# Fitting a nanobody to a GIY-YIG protein

How does a binder cover greasy side chains when charged ones lie right beside them? Burying hydrocarbon is favourable, but stripping water from a charge is costly unless a partner takes its place. A largely helical site on a GIY-YIG domain-containing protein from an uncultured Caudovirales phage poses this problem.

Target sequence: MKRKLAGIYKIEHSSGYYYIGMSVSIFERWQSHYTSIKINKHSSTEFMNLWNSTKPYEWTFSIIESISITEYKKVSQLKGKELEKGFRQLLLRTERNHMSQHSITWSLNKDKKYFS

Starting nanobody: QVQLQESGGGLVQAGGSLRLSCAASGRFLDHLNMGWFRQAPGKEREFVTAISWDGDSTNYADSVKGRFTISRDNAKNTAYLQMNSLKPEDTAVYYCAGTFSDSYNRLADFGYWGQGTQVTVSS

Backbone model:
């Protein structure tokens, strides 16, 4: 299977509003965001409202932290489904850490639980 | 990789207390479940206790419940074993162990091991 870039990313509007997410394949996830936006099915109403009232060139997609599944596999010694589950949990916990360092006021995420 | 280093072993009178420490170094330590095993002379290494990476879940062997307490300080990447009301049958080499598996109560679950520290309880 082709190696994928995994990690935590931010989608940011020039006004300062942002969305934080994680993926085992960031570039595929960004394509999914674009598709969801085009068909008005993105789960965050706040994100959709801002996107629909702004210009695409005002937005930046960036990688906050990349995480190597190859390195995690070596260190964790996990295989198969346990590796996949463990790596997804690692991404979720890392996402929460980044969210906790970001203002809830400016977040476009539907779930605000871990923002500060 | 992950390295584990125990400290705090020694000689103690029956009824006494000791606190063991296990310092972890390496990668992904904030996802590392940690535990303690022990091995008395002529016996197999046995589970003593384990604590989840976030400290929310603990498990104890029946023989140590109520006497031993595991804790961790994630700022220092260190697990602690507070041993109270020690008995001569607690005499063993104590090993710190680590795993990224969400099963962490059997010998086979752990992939990282310290070198061990001797605890001797005199009557």
């Amino acid at each position: 299977m082709k190696r994928k870039l995994a990690g935590i990313y931010k989608i940011e509007h020039s006004s300062g509003y942002y969305y934080i997410g994680m993926s085992v394949s960031i570039f595929e996830r960004w394509q999914s965001h674009y598709t969801s936006i085009k068909i008005n099915k993105h789960s965050s109403t706040e994100f959709m409202n801002l996107w629909n009232s702004t210009k695409p060139y005002e937005w930046t997609f960036s990688i906050i932290e990349s995480i190597s599944i190859t390195e995690y596999k070596k260190v964790s010694q996990l295989k198969g489904k346990e590796l996949e589950k463990g790596f997804r949990q690692l991404l979720l916990r890392t996402e929460r850490n980044h969210m906790s360092q970001h203002s809830i006021t400016w977040s476009l995420n539907k779930d605000k639980k871990y923002f500060s | 990789q992950v390295q584990l280093q125990e400290s705090g072993g020694g000689l103690v009178q029956a009824g006494g207390s000791l606190r063991l420490s296990c310092a972890a170094s390496g990668r992904f330590l904030d996802h590392l479940n940690m535990g303690w095993f022990r091995q008395a002379p002529g016996k197999e290494r046995e589970f003593v206790t384990a604590i989840s990476w976030d400290g929310d879940s603990t498990n104890y062997a029946d023989s140590v419940k109520g006497r031993f307490t595991i804790s961790r300080d994630n700022a220092k990447n260190t697990a602690y074993l507070q041993m109270n009301s020690l008995k001569p049958e607690d005499t063993a080499v104590y090993y710190c162990a680590g795993t990224f598996s969400d099963s962490y109560n059997r010998l086979a679950d752990f992939g990282y091991w310290g070198q061990g520290t001797q605890v001797t309880v005199s009557s």

The structures here are computed, so every effect on binding is a prediction rather than a measurement. Numbering runs sequentially along each chain, not by an antibody scheme. All mutations are in the nanobody's binding loops (CDRs), and each variant is built on and compared with the best design so far, called the reference.

## The surface around target Val75 and Glu82

Problem: Would the binder bind better or worse after Phe28 to Tyr and Gly111 to Asp?

Solution: Far worse, by prediction. In CDR1, Phe28 nestles against target Glu71, Tyr72, Val75 and Leu90, while Gly111 in CDR3 only grazes target Gln77. The variant cannot be placed reliably. Burying a hydroxyl may be costly, but either mutation could be responsible.

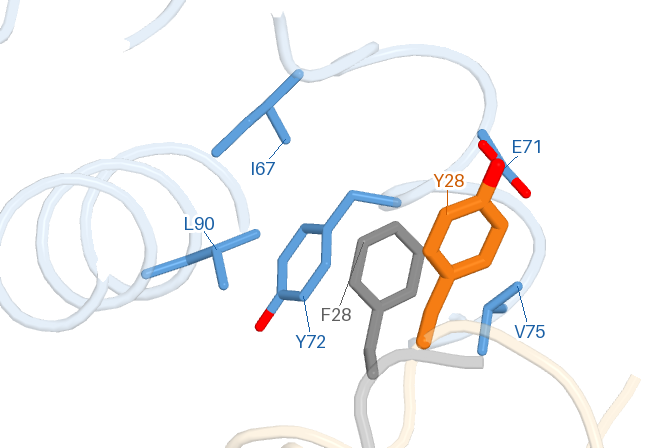
Phe28 to Tyr overlaid on the reference pose near target Tyr72, Val75 and Leu90, with the old side chain gray, the new orange and target residues blue. These views use one predicted model apiece and draw its polar contacts as dashes; the text counts only contacts that most of the models share.

Problem: Does Phe100 to Arg make this binder stickier to the target?

Solution: No, it is predicted to be far less sticky. This CDR3 ring rests on target Val75 and Ser76. Arginine's contacts are uncertain, but its charge probably suits the valine surface poorly.

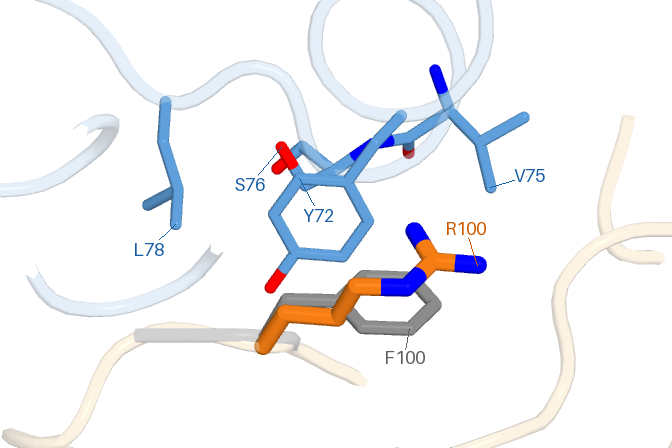
Phe100 to Arg overlaid on the reference pose, near target Val75 and Ser76.

Problem: Would you expect Asp30 to Tyr and Ser101 to Ala to loosen the binder's hold?

Solution: Yes, the modelled hold loosens. Asp30 in CDR1 has no steady partner, whereas Ser101 in CDR3 hydrogen-bonds to target Glu82. Alanine lacks the necessary hydroxyl, though two mutations and an uncertain pose leave the cause open.

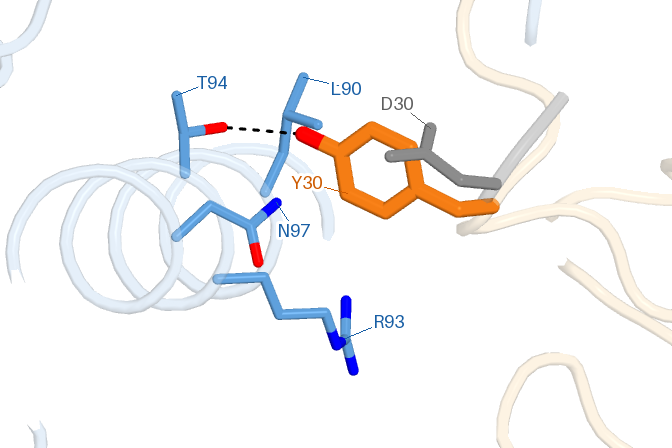
Asp30 to Tyr near target Leu90 and Arg93.

Problem: Would you expect Phe100 to Met and Ser101 to Asn to destabilise the complex?

Solution: Yes, the complex is predicted to be less stable. Both the ring on target Val75 and the hydroxyl bonded to target Glu82 are replaced, and no trustworthy pose emerges. The pair remains greasy and polar respectively, which suggests that shape matters too.

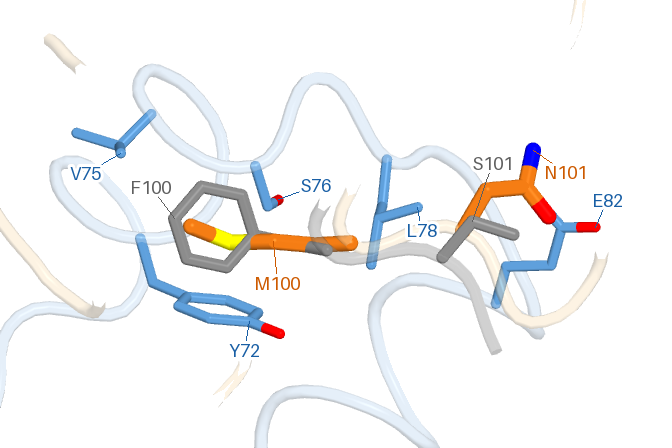
Phe100 to Met and Ser101 to Asn near target Val75, Leu78 and Glu82.

Problem: Would binding be better or worse after Arg27 to Tyr and Tyr112 to Trp?

Solution: Worse, the prediction suggests. Arg27 in CDR1 forms a salt bridge with target Glu71, which tyrosine cannot do. Tyr112 in CDR3 lies against target Val75 and Gln77 and hydrogen-bonds to that valine's backbone. The new contacts are unresolved, and the two effects cannot be separated.

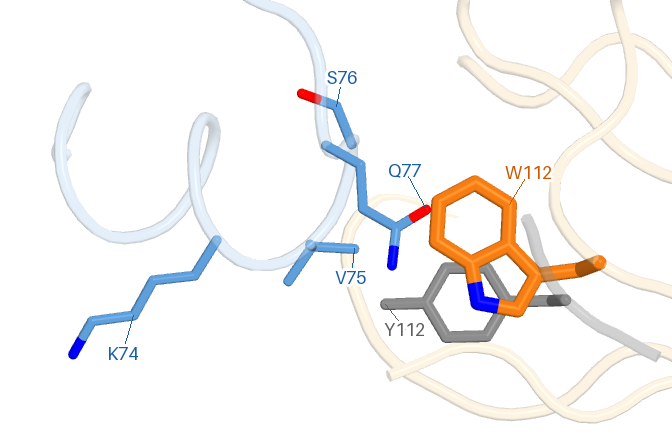
Tyr112 to Trp near target Val75 and Gln77.

Problem: Do Ser101 to Lys and Asp102 to Thr make the binder stickier?

Solution: No, it is computed to be about equally sticky. Asp102 in CDR3 pairs with target Lys85 but sits near the like charge of target Glu82. Thr102 instead hydrogen-bonds to that glutamate, while Lys101 loses serine's bond and only brushes target Leu78 and Glu82. Binder His31 also loses its hydrogen bond to target Arg93. Gains and losses may cancel, and the reference stays.

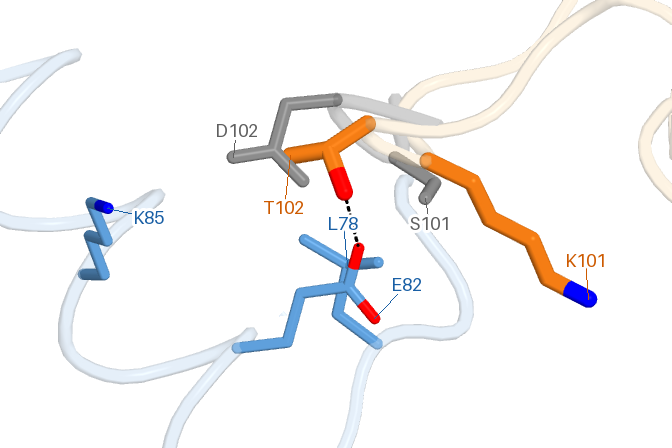
Ser101 to Lys and Asp102 to Thr near target Leu78, Glu82 and Lys85.

Problem: Would you expect Phe100 to Thr to loosen the hold?

Solution: Yes, the predicted hold loosens greatly. The variant has no dependable pose, but threonine is probably too small and polar to replace a ring spanning target Val75 and Ser76.

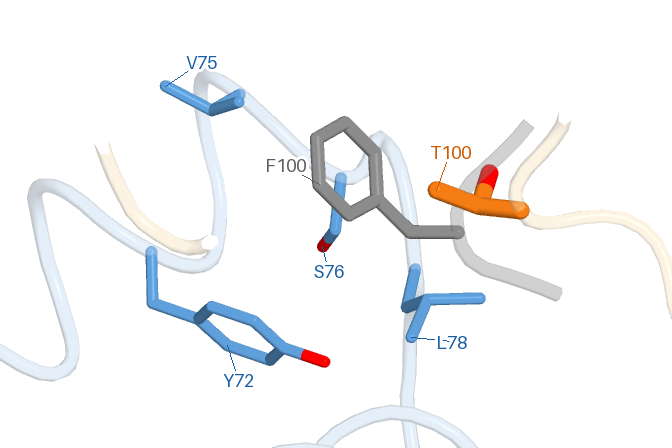
Phe100 to Thr near target Val75 and Ser76.

Problem: Would you expect Tyr112 to Ala to destabilise the complex?

Solution: No, the modelled complex is stabilised. Tyrosine's hydrogen bond and its packing against target Val75 and Gln77 disappear, and alanine makes no lasting contact, so the contacts do not explain the gain. This variant becomes the reference.

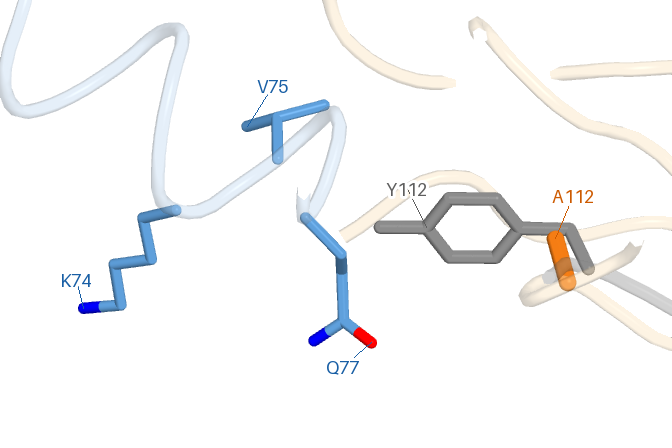
Tyr112 to Ala near target Lys74, Val75 and Gln77.

## The polar rim

Problem: Would the binder bind better or worse after Ser101 to Met?

Solution: Worse, as modelled. A hydrogen bond to target Glu82 is exchanged for packing against target Leu78. Beside a carboxylate, a polar partner seems more useful than extra grease.

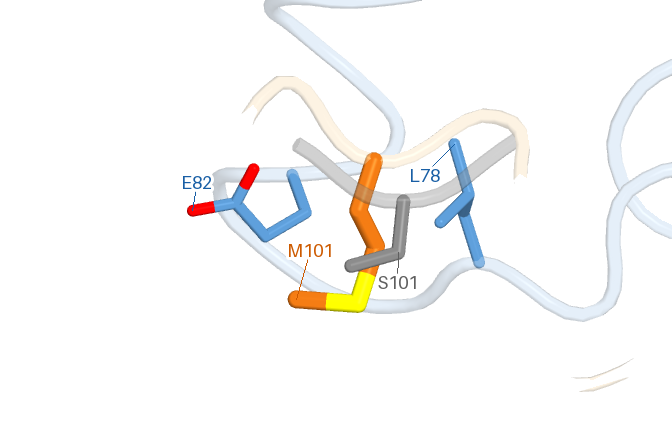
Ser101 to Met near target Leu78 and Glu82.

Problem: Does Arg27 to Lys make the binder stickier?

Solution: No, predicted stickiness is about the same. Lysine keeps the salt bridge to target Glu71 and also leans against it, suggesting that either positive side chain serves. The reference keeps Arg27.

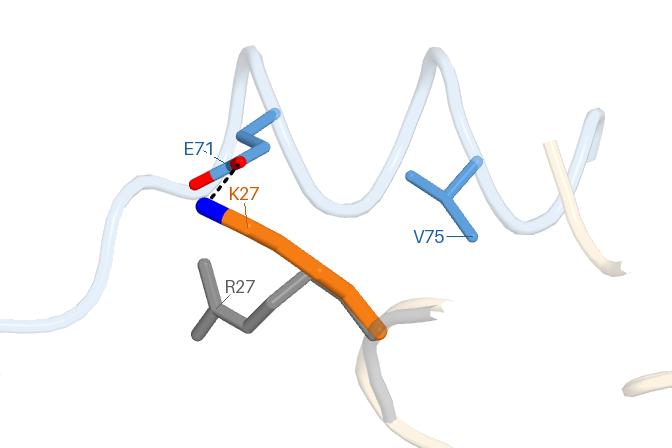
Arg27 to Lys near target Glu71 and Val75.

Problem: Would you expect Gly111 to Asp, on its own, to loosen the hold?

Solution: Yes, the computed hold loosens. Glycine has no steady contact in this reference, while aspartate presses against target Gln77. Its charge may lose water without gaining a partner.

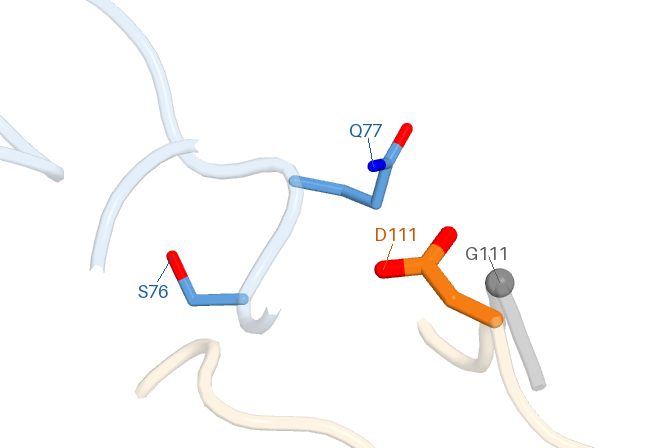
Gly111 to Asp near target Ser76 and Gln77.

Problem: Would you expect Ser101 to Arg and Gly111 to Asn to destabilise the complex?

Solution: No, the complex is predicted to be more stable. Arg101 lies along target Glu82, replacing serine's hydrogen bond with a salt bridge. Asn111 hydrogen-bonds to the backbone of target Ser76, a contact glycine lacks. Either could supply the gain, and both enter the reference.

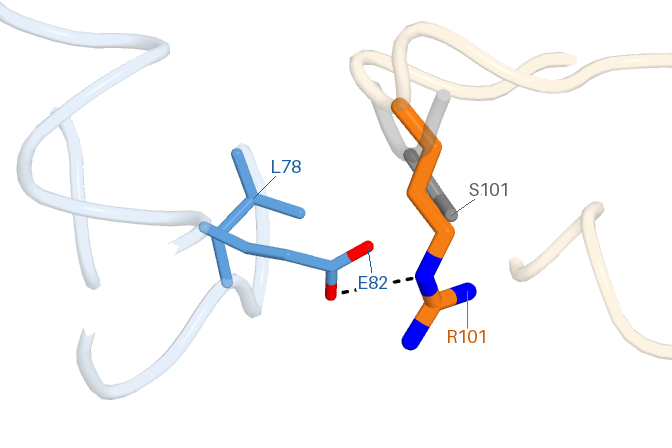
Ser101 to Arg near target Leu78 and Glu82.

Problem: Would binding be better or worse after Asp102 to Glu?

Solution: Neither, it is expected to be similar. Aspartate's salt bridge to target Lys85 gives way to glancing contact with target Lys85 and Gln89, so that bridge may contribute little. The reference keeps Asp102.

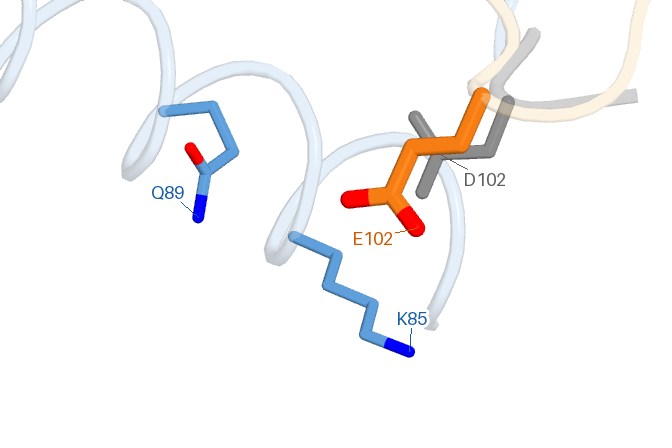
Asp102 to Glu near target Lys85 and Gln89.

## The helical face and its neighbouring loop

Problem: Do Phe28 to Met and Asn111 to Pro make the binder stickier?

Solution: No, it is modelled as far less sticky, with no reliable pose. Methionine replaces the ring among target Tyr72, Val75 and Leu90. Proline removes the amide at the position bonded to target Ser76 and restricts the backbone. Either change could account for the loss.

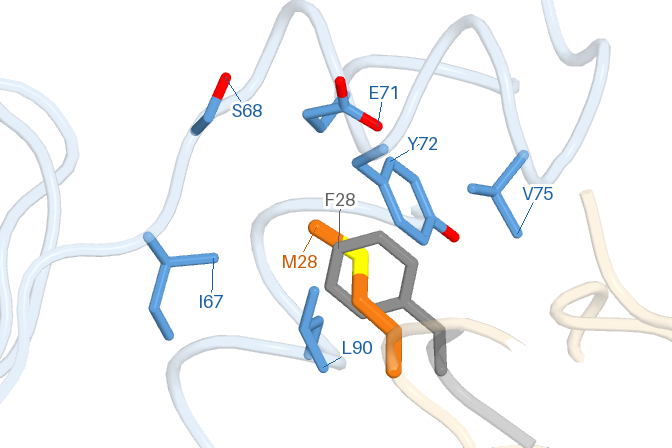
Phe28 to Met near target Tyr72, Val75 and Leu90.

Problem: Would you expect His31 to Gly to loosen the hold?

Solution: No, the predicted hold tightens. His31 in CDR1 sits against target Leu90 and Arg93 and hydrogen-bonds to the arginine, which glycine hardly reaches. However, binder Asp30 now forms a salt bridge with target Arg93, perhaps because glycine gives it room or flexibility. This apparently outweighs the packing also lost between binder Phe100 and target Tyr72, and between binder Arg101 and target Glu82. Gly31 joins the reference.

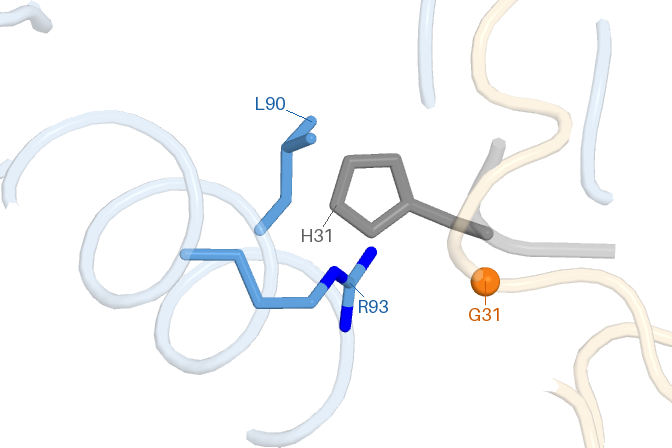
His31 to Gly near target Leu90 and Arg93.

Problem: Would you expect Asp30 to Gly and Asn111 to Tyr to destabilise the complex?

Solution: Yes, the computed complex is greatly destabilised. The salt bridge to target Arg93 dwindles to a faint touch. Tyr111 keeps asparagine's packing against target Gln77 but loses the bond to the backbone of target Ser76. Both polar links may matter, in unknown proportions.

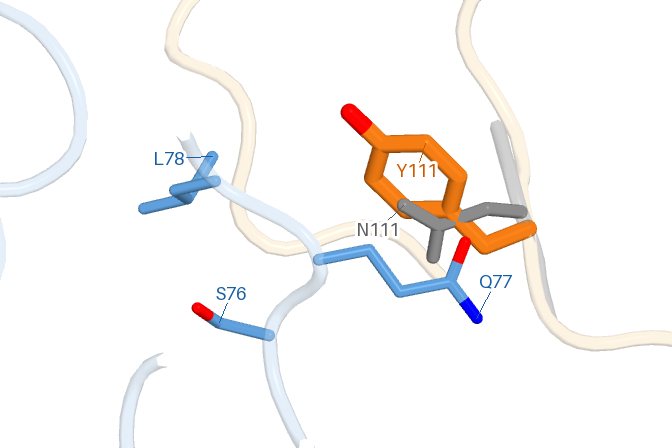
Asn111 to Tyr near target Ser76, Gln77 and Leu78.

Problem: Would the binder bind better or worse after Phe100 to Gly and Arg101 to Ser?

Solution: Far worse, according to the prediction, and the new pose is uncertain. In the reference, Phe100 covers target Val75, Ser76 and Leu78, while Arg101 now only skims target Leu78 and Glu82. The single mutations at binder position 100 make the missing ring a plausible cause, although this variant does not isolate it.

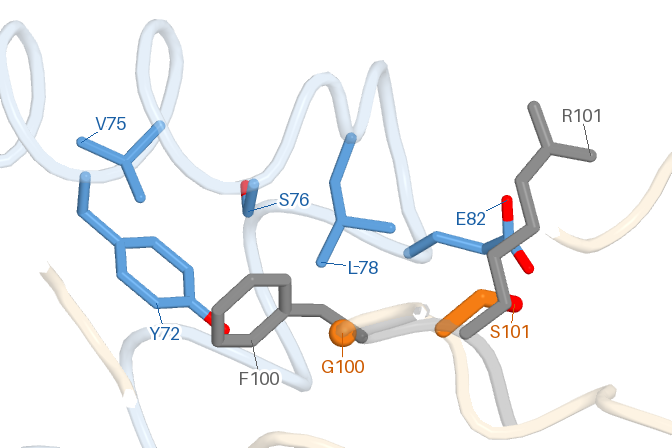
Phe100 to Gly and Arg101 to Ser overlaid on the reference pose, near target Val75, Leu78 and Glu82.

## The whole interface

The best design carries His31 to Gly, Ser101 to Arg, Gly111 to Asn and Tyr112 to Ala, and is predicted to bind far better than the starting nanobody, in a confidently modelled pose.

Final sequence: QVQLQESGGGLVQAGGSLRLSCAASGRFLDGLNMGWFRQAPGKEREFVTAISWDGDSTNYADSVKGRFTISRDNAKNTAYLQMNSLKPEDTAVYYCAGTFRDSYNRLADFNAWGQGTQVTVSS

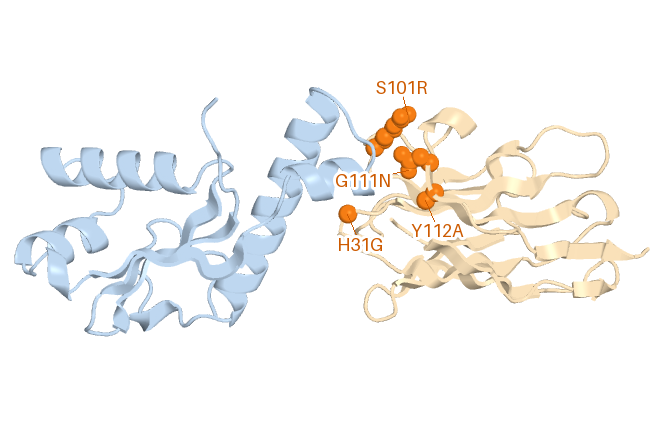
The final complex, with the target pale blue, the binder pale orange and side chains that differ from the start as orange spheres.

The predictions favor two phenylalanines on the binder: Phe28 against target Glu71, Tyr72, Val75 and Leu90, and Phe100 across target Val75, Ser76 and Leu78. The evidence is firmer for Phe100, since Phe28 is never changed alone.

Around these rings, they favor matched polar partners: arginine or lysine at binder position 27 for target Glu71, Asp30 with neighbouring Gly31 for target Arg93, and neutral Asn111 for the backbone of target Ser76. Binder Trp53 in CDR2 also rests on target Arg93 but is untested. Alanine is preferred to tyrosine at binder position 112, position 101 seems to suit a hydrogen-bond donor such as arginine, and position 102 tolerates some change.

On the binder, the predictions argue against small or charged replacements for Phe100, methionine at 101 and aspartate at 111. They also caution against judging a side chain only by its own contacts, since trimming one can let a neighbour find a partner.